# Reading an antibody interface with a DUF4286 family protein

Target, a DUF4286 family protein from Novosphingobium sp.: MAKYVMVVPTAPTRGQDDDYNAWYDNVHVGEVCSIPGINSCRRFEAAPDSSPNDPPSPYLAIYEIETDDVDSVVAELSRQAGAGEMNMSPALDLEQARMWVYRQR

Starting antibody Fv: VH: EVQLVQSGAEVKKPGESLNISCKASGYTSTFYFDAWVRQLPGKGLEWMGIIFIIDSFTRYSPSFQGQVTISADKSISTAYLQWRSLKASDSAVYYCARHKFFGGYFLLWGRGTLVTVSS VL: QSVLTQPPSVSGAPGQRVTISCAGSSSDIDGYYLYYWYQQLPGTAPKLLIYGNDRQHSGVPDRFSGSKSGTSASLAITGLQAEDEADYYCQSMGAKGKVAWVFGTGTKVTVL

Here is the predicted structure of the unmutated complex.
Amino acid sequence: MAKYVMVVPTAPTRGQDDDYNAWYDNVHVGEVCSIPGINSCRRFEAAPDSSPNDPPSPYLAIYEIETDDVDSVVAELSRQAGAGEMNMSPALDLEQARMWVYRQR
Amino acid sequence: EVQLVQSGAEVKKPGESLNISCKASGYTSTFYFDAWVRQLPGKGLEWMGIIFIIDSFTRYSPSFQGQVTISADKSISTAYLQWRSLKASDSAVYYCARHKFFGGYFLLWGRGTLVTVSS
Amino acid sequence: QSVLTQPPSVSGAPGQRVTISCAGSSSDIDGYYLYYWYQQLPGTAPKLLIYGNDRQHSGVPDRFSGSKSGTSASLAITGLQAEDEADYYCQSMGAKGKVAWVFGTGTKVTVL
Repeated sequence: MAKYVMVVPTAPTRGQDDDYNAWYDNVHVGEVCSIPGINSCRRFEAAPDSSPNDPPSPYLAIYEIETDDVDSVVAELSRQAGAGEMNMSPALDLEQARMWVYRQR
Repeated sequence: EVQLVQSGAEVKKPGESLNISCKASGYTSTFYFDAWVRQLPGKGLEWMGIIFIIDSFTRYSPSFQGQVTISADKSISTAYLQWRSLKASDSAVYYCARHKFFGGYFLLWGRGTLVTVSS
Repeated sequence: QSVLTQPPSVSGAPGQRVTISCAGSSSDIDGYYLYYWYQQLPGTAPKLLIYGNDRQHSGVPDRFSGSKSGTSASLAITGLQAEDEADYYCQSMGAKGKVAWVFGTGTKVTVL
């Protein structure tokens, strides 16, 4: 099995940070980590004053993945999120959500 | 920029088969969903189904399950909508639309394919 | 089955405000919590106006605004202009895994 990180910058709907963070922490992380191969998640707030480049979003989730087939893991997540199989919150700004995958060297 | 280019208008008779296409032009990833949306003459938009291009996972609206087949060829970034046997009631404009990953909305739309089925 | 009901038509004079309701069924309250709005000009494909209940898509004039209350959504057009004459659709993402995407019944806006 190889190790990866999935890097997910996101933003709340304007003025809904508290609802967004509560939903992300209490509902969303658990649903994503229930997908086989996604083992854990750590969440971060942007530190723009300490960032030489502007952070791409006010919040960041980093998921740790261990799998023989990372394409299948990302496909399953994308299917559940995109096909309405997850509990999504109106406090998440879907237009600002992005996702990248990096393999551990 | 990405554009969805749909195949041209079709004039058919009841009982005939049909395959219409929606090709993404421009640079794009394979992690996206393409939907088919029907618009009957003078009527609203009806979601027919969706396909995830990378693995061909499909989900149909209950009203269209068993009525059409949605498929894709990811090597040419193309989605298809297919009828085995057309009915006059299938006369409509058919749109393909692409939603953003993580999104439940359709940012990008094709121009539509007019299908006319008449005896 | 359609579960998002819109008025068939609304009208207003230039410069006025019109609103378009989009009502979801109370039995589907958990399934309809992000609303989107599309404009369809005659003979053209729909285009996104509002995403995430109340966010204007890039290039959409500020006079288009969205809001949500419970299982209902509303689109407001202020300063109504002749080019706003079009069909408008709300859309939500259904939960429960049955119907993933639901369009509203559509509203024709007429500028008097």

The site includes the target's helical stretch from D71 to A83, the following loop through P90, and a patch around D93 and E95. Initially, heavy-chain phenylalanines lie against the helix, while the light chain reaches P90, E95 and T13.

Numbering is sequential along each chain, and residues not assigned to the heavy or light chain belong to the target. All structures and outcomes here are computed predictions, plausible but untested by experiment. Each round modifies the incumbent, the best design so far.

## Round 1

Q: I need a binder at least as good as the incumbent. Does the variant with light-chain L34→I, D54→T, R55→N and V99→P clear that bar?

A: Yes, it is predicted to surpass it by far, and becomes the incumbent. Light-chain N55 hydrogen-bonds to T13, replacing an arginine that probably repels nearby R14. Light-chain I34 touches M88, S89 and P90, where leucine reaches only P90. Both may help, though neither is tested alone.

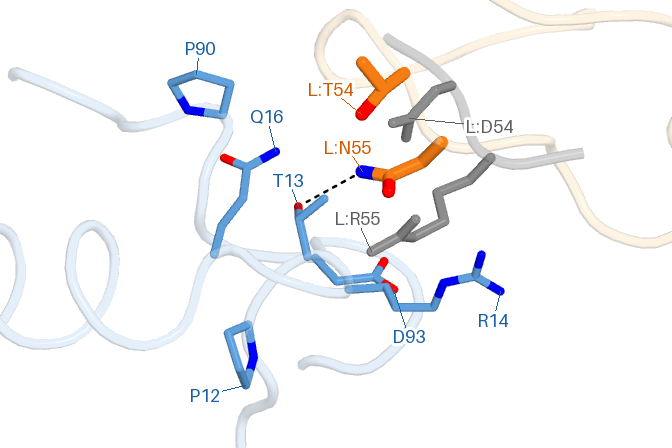
Light-chain R55→N and D54→T, old side chains gray and new ones orange, with target T13, R14 and Q16 in blue. Dashes in these pictures mark polar contacts in a single prediction; the description keeps to bonds found in a majority of the models.

## Round 2

Q: True or false: heavy-chain H99→Q with light-chain Y35→V, H57→S and M93→V weakens binding.

A: False, predicted binding strengthens, and all four carry forward. Heavy-chain Q99 keeps histidine's hydrogen bond to the G82 backbone. Light-chain positions 57 and 93 release E95 and G84, respectively, while E95 gains a salt bridge from heavy-chain K100 and a hydrogen bond from heavy-chain Y105. These partners may suit its carboxylate better.

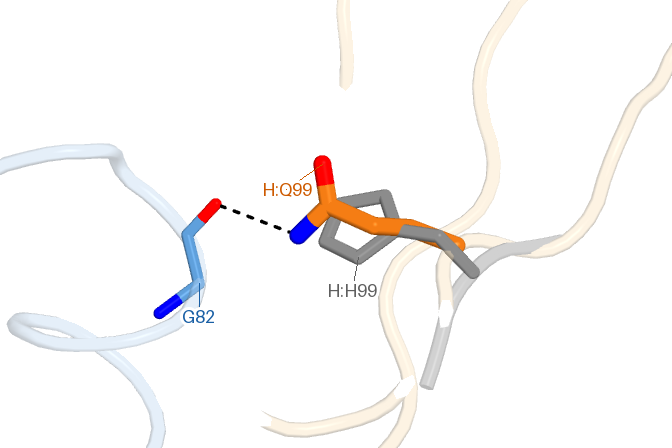
Heavy-chain H99→Q with target G82.

## Round 3

Q: Do heavy-chain F31→Y, Q99→N, K100→G and F102→L make this binder stickier?

A: No, it is modelled as about equally sticky, so the incumbent stays. Heavy-chain G100 cannot form the E95 salt bridge, and the smaller heavy-chain L102 loses H28, L77 and M88. A hydrogen bond from heavy-chain Y31 to D71, and new heavy-chain F101 contacts with A97 and R98, may compensate.

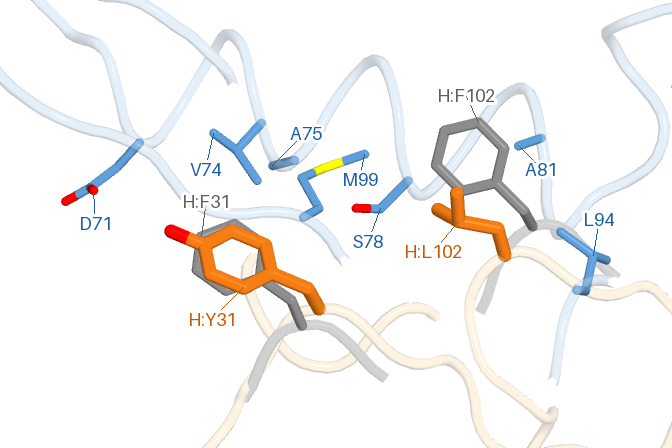
Heavy-chain F102→L and F31→Y with target D71, V74, S78 and A81.

## Round 4

Q: Is there any binding benefit from heavy-chain F101→A with light-chain Y32→F, G52→K and N55→G?

A: None; the set is a large predicted liability. Heavy-chain A101 gives up packing against S78 and M99, light-chain F32 leaves W23, M88 and S89, and light-chain G55 loses the T13 hydrogen bond. Heavy-chain K100 and Y105 also lose their bonds to E95. New hydrogen bonds from light-chain K52 to T13 and the L92 backbone apparently cannot repay this.

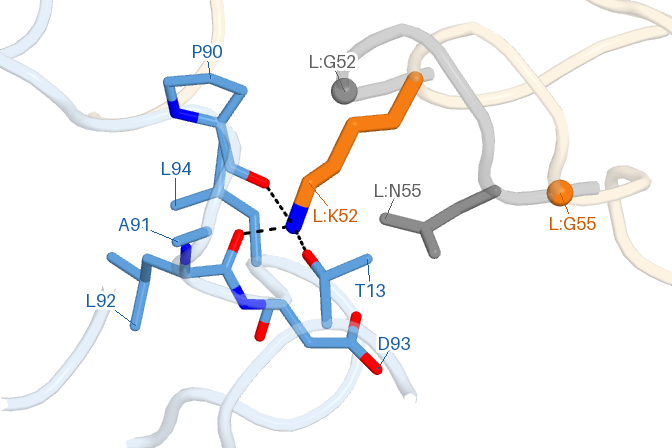
Light-chain G52→K and N55→G with target T13, P90, L92 and D93.

## Round 5

Q: In which direction do heavy-chain F31→Y, F52→V and R59→S with light-chain N53→S push binding?

A: Sharply downward, by prediction. In the incumbent, heavy-chain F52 rests on A75, S78 and R79, and heavy-chain R59 pairs with E85. Shorter side chains could forfeit both interactions, but the variant cannot be placed reliably on the target, so the cause is uncertain.

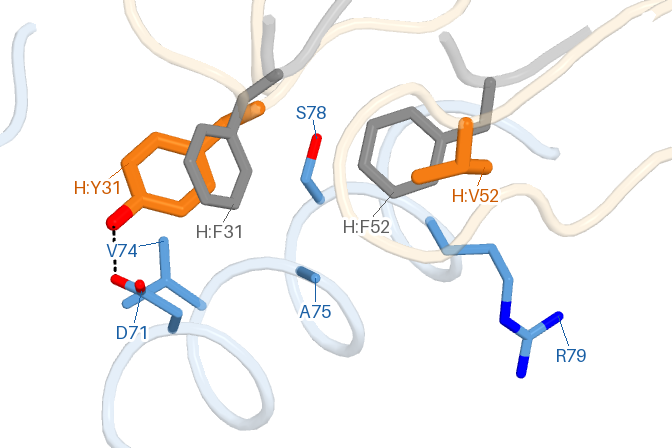
Heavy-chain F31→Y and F52→V with target V74, A75, S78 and R79.

## Round 6

Q: Does the variant with heavy-chain F31→Y, F33→I and F102→L at least match the incumbent?

A: No, its predicted binding falls far short. Heavy-chain F33 spans S78, R79 and G82, whereas isoleucine reaches only G82. The other two replacements appear in the neutral round 3, which casts suspicion on losing this broad ring, although their companions differ there.

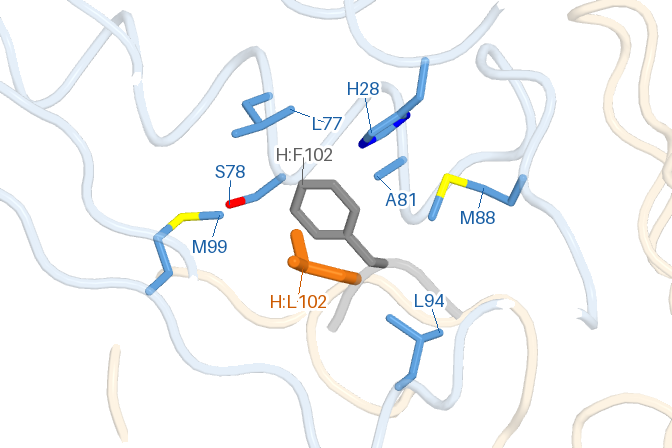
Heavy-chain F102→L with target H28, L77, S78, A81 and M88.

## Round 7

Q: True or false: heavy-chain F52→Y, F101→G, Y105→A and L107→P make a weaker binder.

A: True, it is predicted to be much weaker. Heavy-chain Y52 keeps the same helix contacts, but heavy-chain G101 trades side-chain packing for a backbone hydrogen bond to G82. E95 loses both heavy-chain Y105 and the heavy-chain K100 salt bridge. Removing two rings and adding proline may reshape this binding loop.

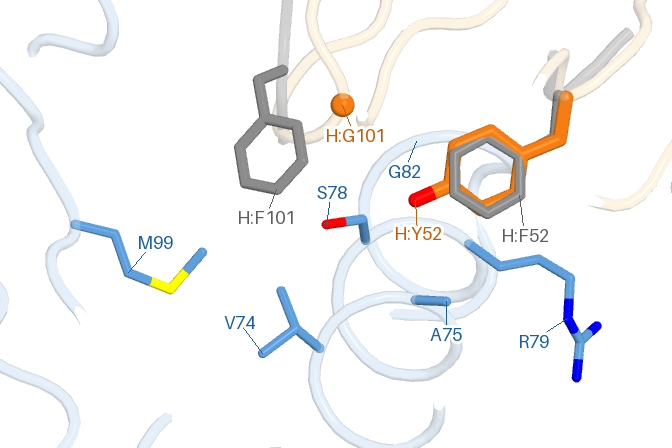
Heavy-chain F52→Y and F101→G with target S78, R79, G82 and M99.

## Round 8

Q: Does heavy-chain L107→I with light-chain D30→E and N53→Q make the antibody stickier?

A: No, it is expected to be less sticky. The longer light-chain Q53 settles against P90, which asparagine only grazes. Elsewhere, heavy-chain F31 loses A75 and heavy-chain F102 loses M88. The contacts offer no clear reason why such conservative replacements cost binding in the model.

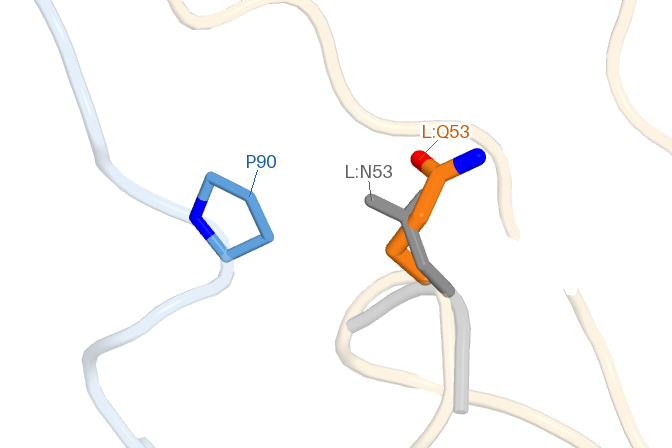
Light-chain N53→Q with target P90.

## Round 9

Q: Does binding benefit from heavy-chain F31→Y and F57→L with light-chain I34→Y and T54→S?

A: No, the computed penalty is large. Light-chain Y34 keeps isoleucine's contacts and adds L94, plus hydrogen bonds to the S89 and L92 backbones. However, heavy-chain F33 loses R79, and heavy-chain positions 57 and 59 lose their contacts with A83. The bulkier tyrosine may gain locally while disturbing the fit elsewhere.

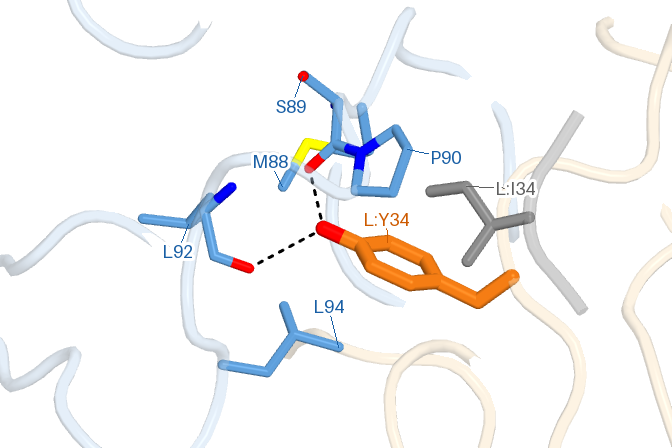
Light-chain I34→Y with target M88, S89, P90, L92 and L94.

## Round 10

Q: Which way does binding move with heavy-chain Q99→Y, Y105→W and L107→N plus light-chain K96→H?

A: Steeply downward in the model. Heavy-chain Y99 preserves the bond to G82, but heavy-chain W105 lacks tyrosine's hydroxyl and leaves E95. Two salt bridges vanish, light-chain K96 with E31 and heavy-chain K100 with E95, suggesting a poorer match to the target's acidic groups.

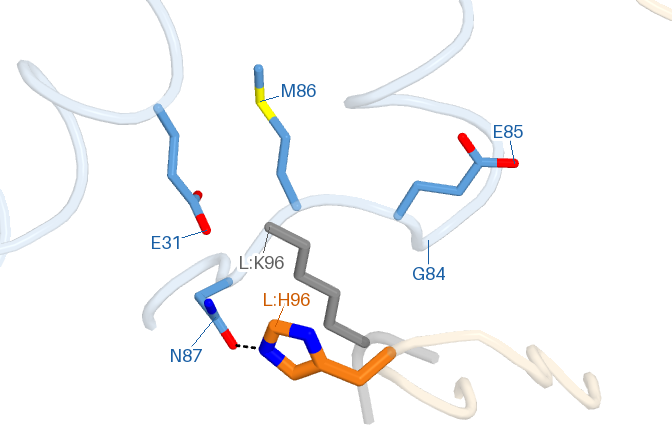
Light-chain K96→H with target E31, E85 and N87.

## Round 11

Q: I need to match the incumbent or beat it. Do heavy-chain R59→Y and Y105→H with light-chain Y51→P manage that?

A: No, predicted affinity falls far below the bar. Heavy-chain Y59 hydrogen-bonds to R79 and E85 but cannot keep arginine's salt bridge. Light-chain P51 loses the D93 hydrogen bond, and heavy-chain positions 100 and 105 disengage from E95. Three carboxylates thus appear less well served.

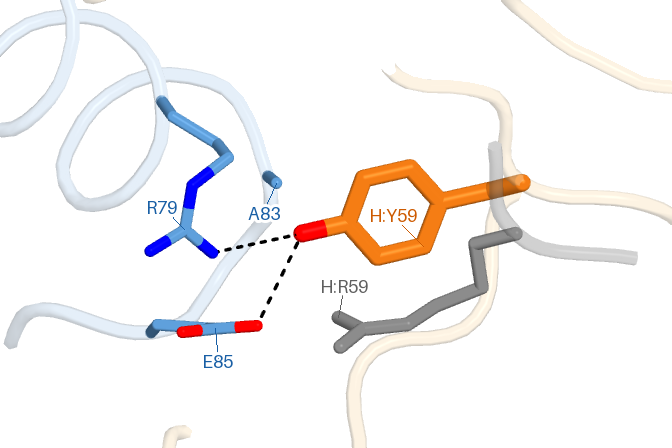
Heavy-chain R59→Y with target R79, A83 and E85.

## Round 12

Q: True or false: heavy-chain F52→L and G104→V with light-chain W101→H weaken binding.

A: False, the variant is predicted to bind more strongly and becomes the incumbent. Heavy-chain L52 retains A75, S78 and R79 without a ring. Heavy-chain V104 meets G82, where glycine makes no lasting contact, while light-chain H101 gives up A83. Heavy-chain F102 gains M86. Better packing may outweigh the new proximity of two positive charges, heavy-chain R59 and target R79.

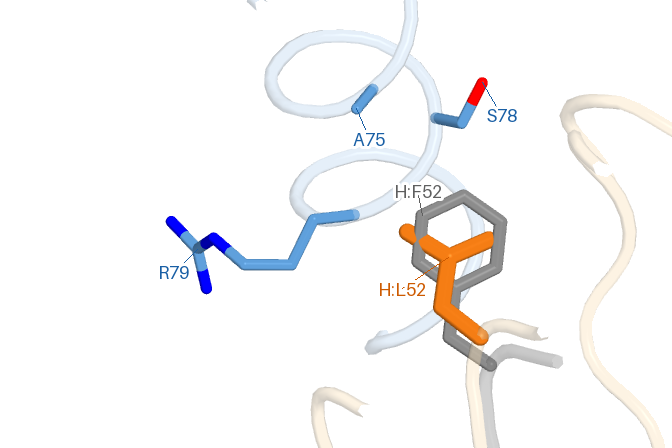
Heavy-chain F52→L with target A75, S78 and R79.

## Round 13

Q: Is the binder stickier with heavy-chain L52→D, F57→Q, K100→S and L107→H?

A: No, it is modelled as far less sticky. Heavy-chain D52 only brushes R79 despite their opposite charges, and heavy-chain Q57 loses it altogether. This helix face seems to prefer nonpolar packing, which arginine's long stem can accept. Heavy-chain S100 also abandons L94 and E95.

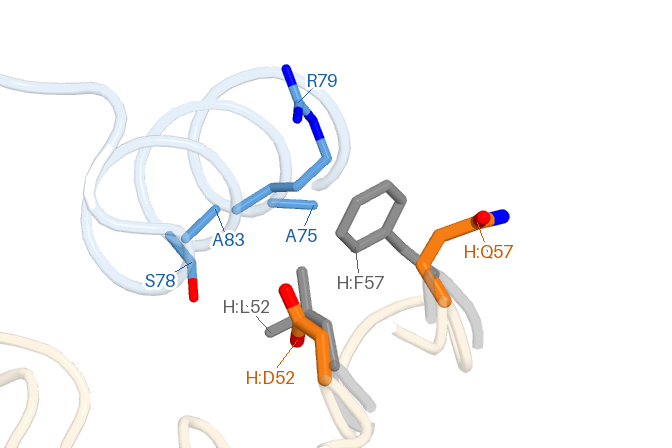
Heavy-chain L52→D and F57→Q with target A75, S78 and R79.

## Round 14

Q: Is anything gained from heavy-chain F102→E, G103→I and L107→N with light-chain N55→Q?

A: No, predicted binding suffers greatly. Heavy-chain F102 nestles among H28, L77, A81, M86, M88, L94 and M99; glutamate keeps only A81 and M99. A charge in this mostly hydrophobic pocket is probably costly. Light-chain Q55 still touches T13 but loses the hydrogen bond, and the E95 salt bridge breaks.

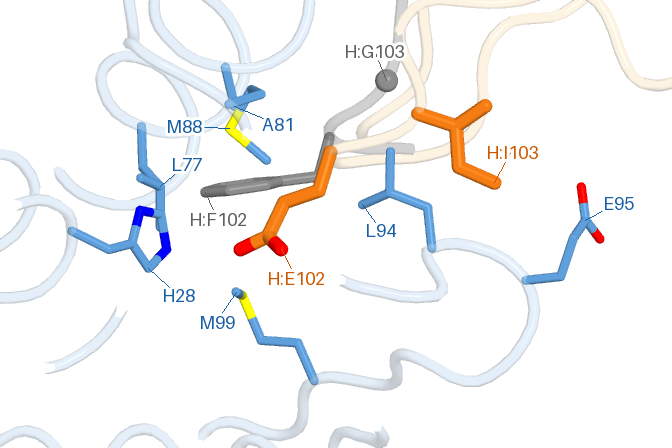
Heavy-chain F102→E and G103→I with target H28, L77, A81, M88 and L94.

## Round 15

Q: In which direction do heavy-chain F57→E and Y105→A with light-chain I34→Y and Y51→K push binding?

A: Far downward, according to the prediction. The replacements remove the rings that contact R79, D93, L94 and E95 in the incumbent. That loss may matter, but the modelled complex is too uncertain to show what the new side chains do.

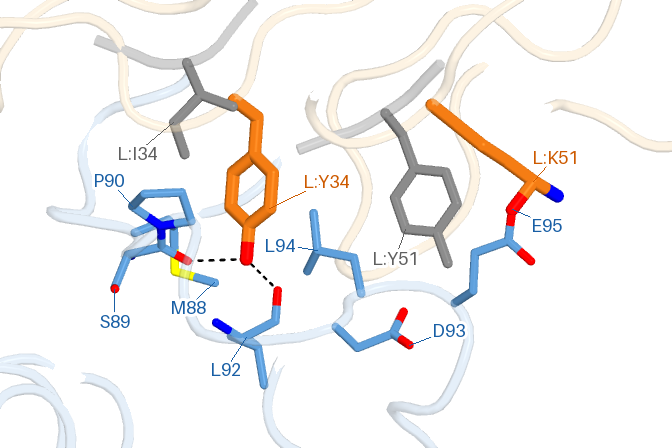
Light-chain I34→Y and Y51→K with target M88, P90, D93 and E95.

## What this target wants

The best design overall comes from round 12 and combines the replacements of rounds 1, 2 and 12. It is predicted to bind far better than the starting antibody.

Its sequence: VH: EVQLVQSGAEVKKPGESLNISCKASGYTSTFYFDAWVRQLPGKGLEWMGIILIIDSFTRYSPSFQGQVTISADKSISTAYLQWRSLKASDSAVYYCARQKFFGVYFLLWGRGTLVTVSS VL: QSVLTQPPSVSGAPGQRVTISCAGSSSDIDGYYIVYWYQQLPGTAPKLLIYGNTNQSSGVPDRFSGSKSGTSASLAITGLQAEDEADYYCQSVGAKGKPAHVFGTGTKVTVL

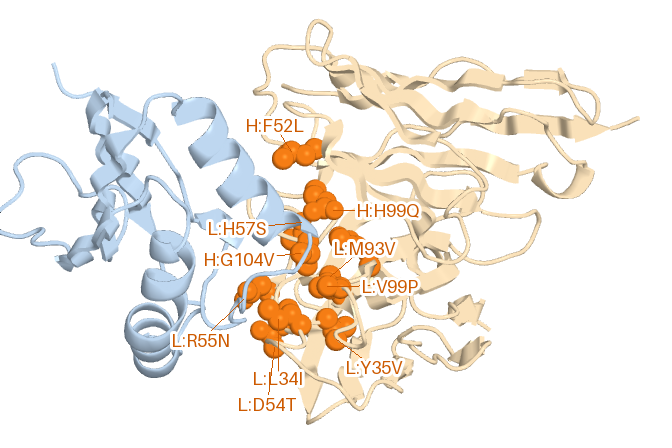
The whole final complex, target pale blue and binder pale orange, with side chains that differ from the start as orange spheres.

The predictions favor hydrophobic cover along the target helix: rings at heavy-chain 31, 33 and 57, with leucine sufficient at heavy-chain 52. They also favor phenylalanines at heavy-chain 101 and 102, the latter filling the pocket, heavy-chain valine 104 against G82, and light-chain isoleucine 34 along M88 to P90.

Around that core, they favor matched polar partners: heavy-chain R59 for E85, heavy-chain K100 and Y105 for E95, heavy-chain Q99 for the G82 backbone, light-chain Y51 for D93, and light-chain N55 for T13.

They disfavor sets that put acids at heavy-chain 52, 57 or 102, strip the ring from heavy-chain 33 or 101, or replace heavy-chain Y105 or light-chain Y51. Losing the E95 salt bridge often accompanies a large predicted decline, though round 3 tolerates it. Because replacements always come in groups, each single-position preference remains an inference.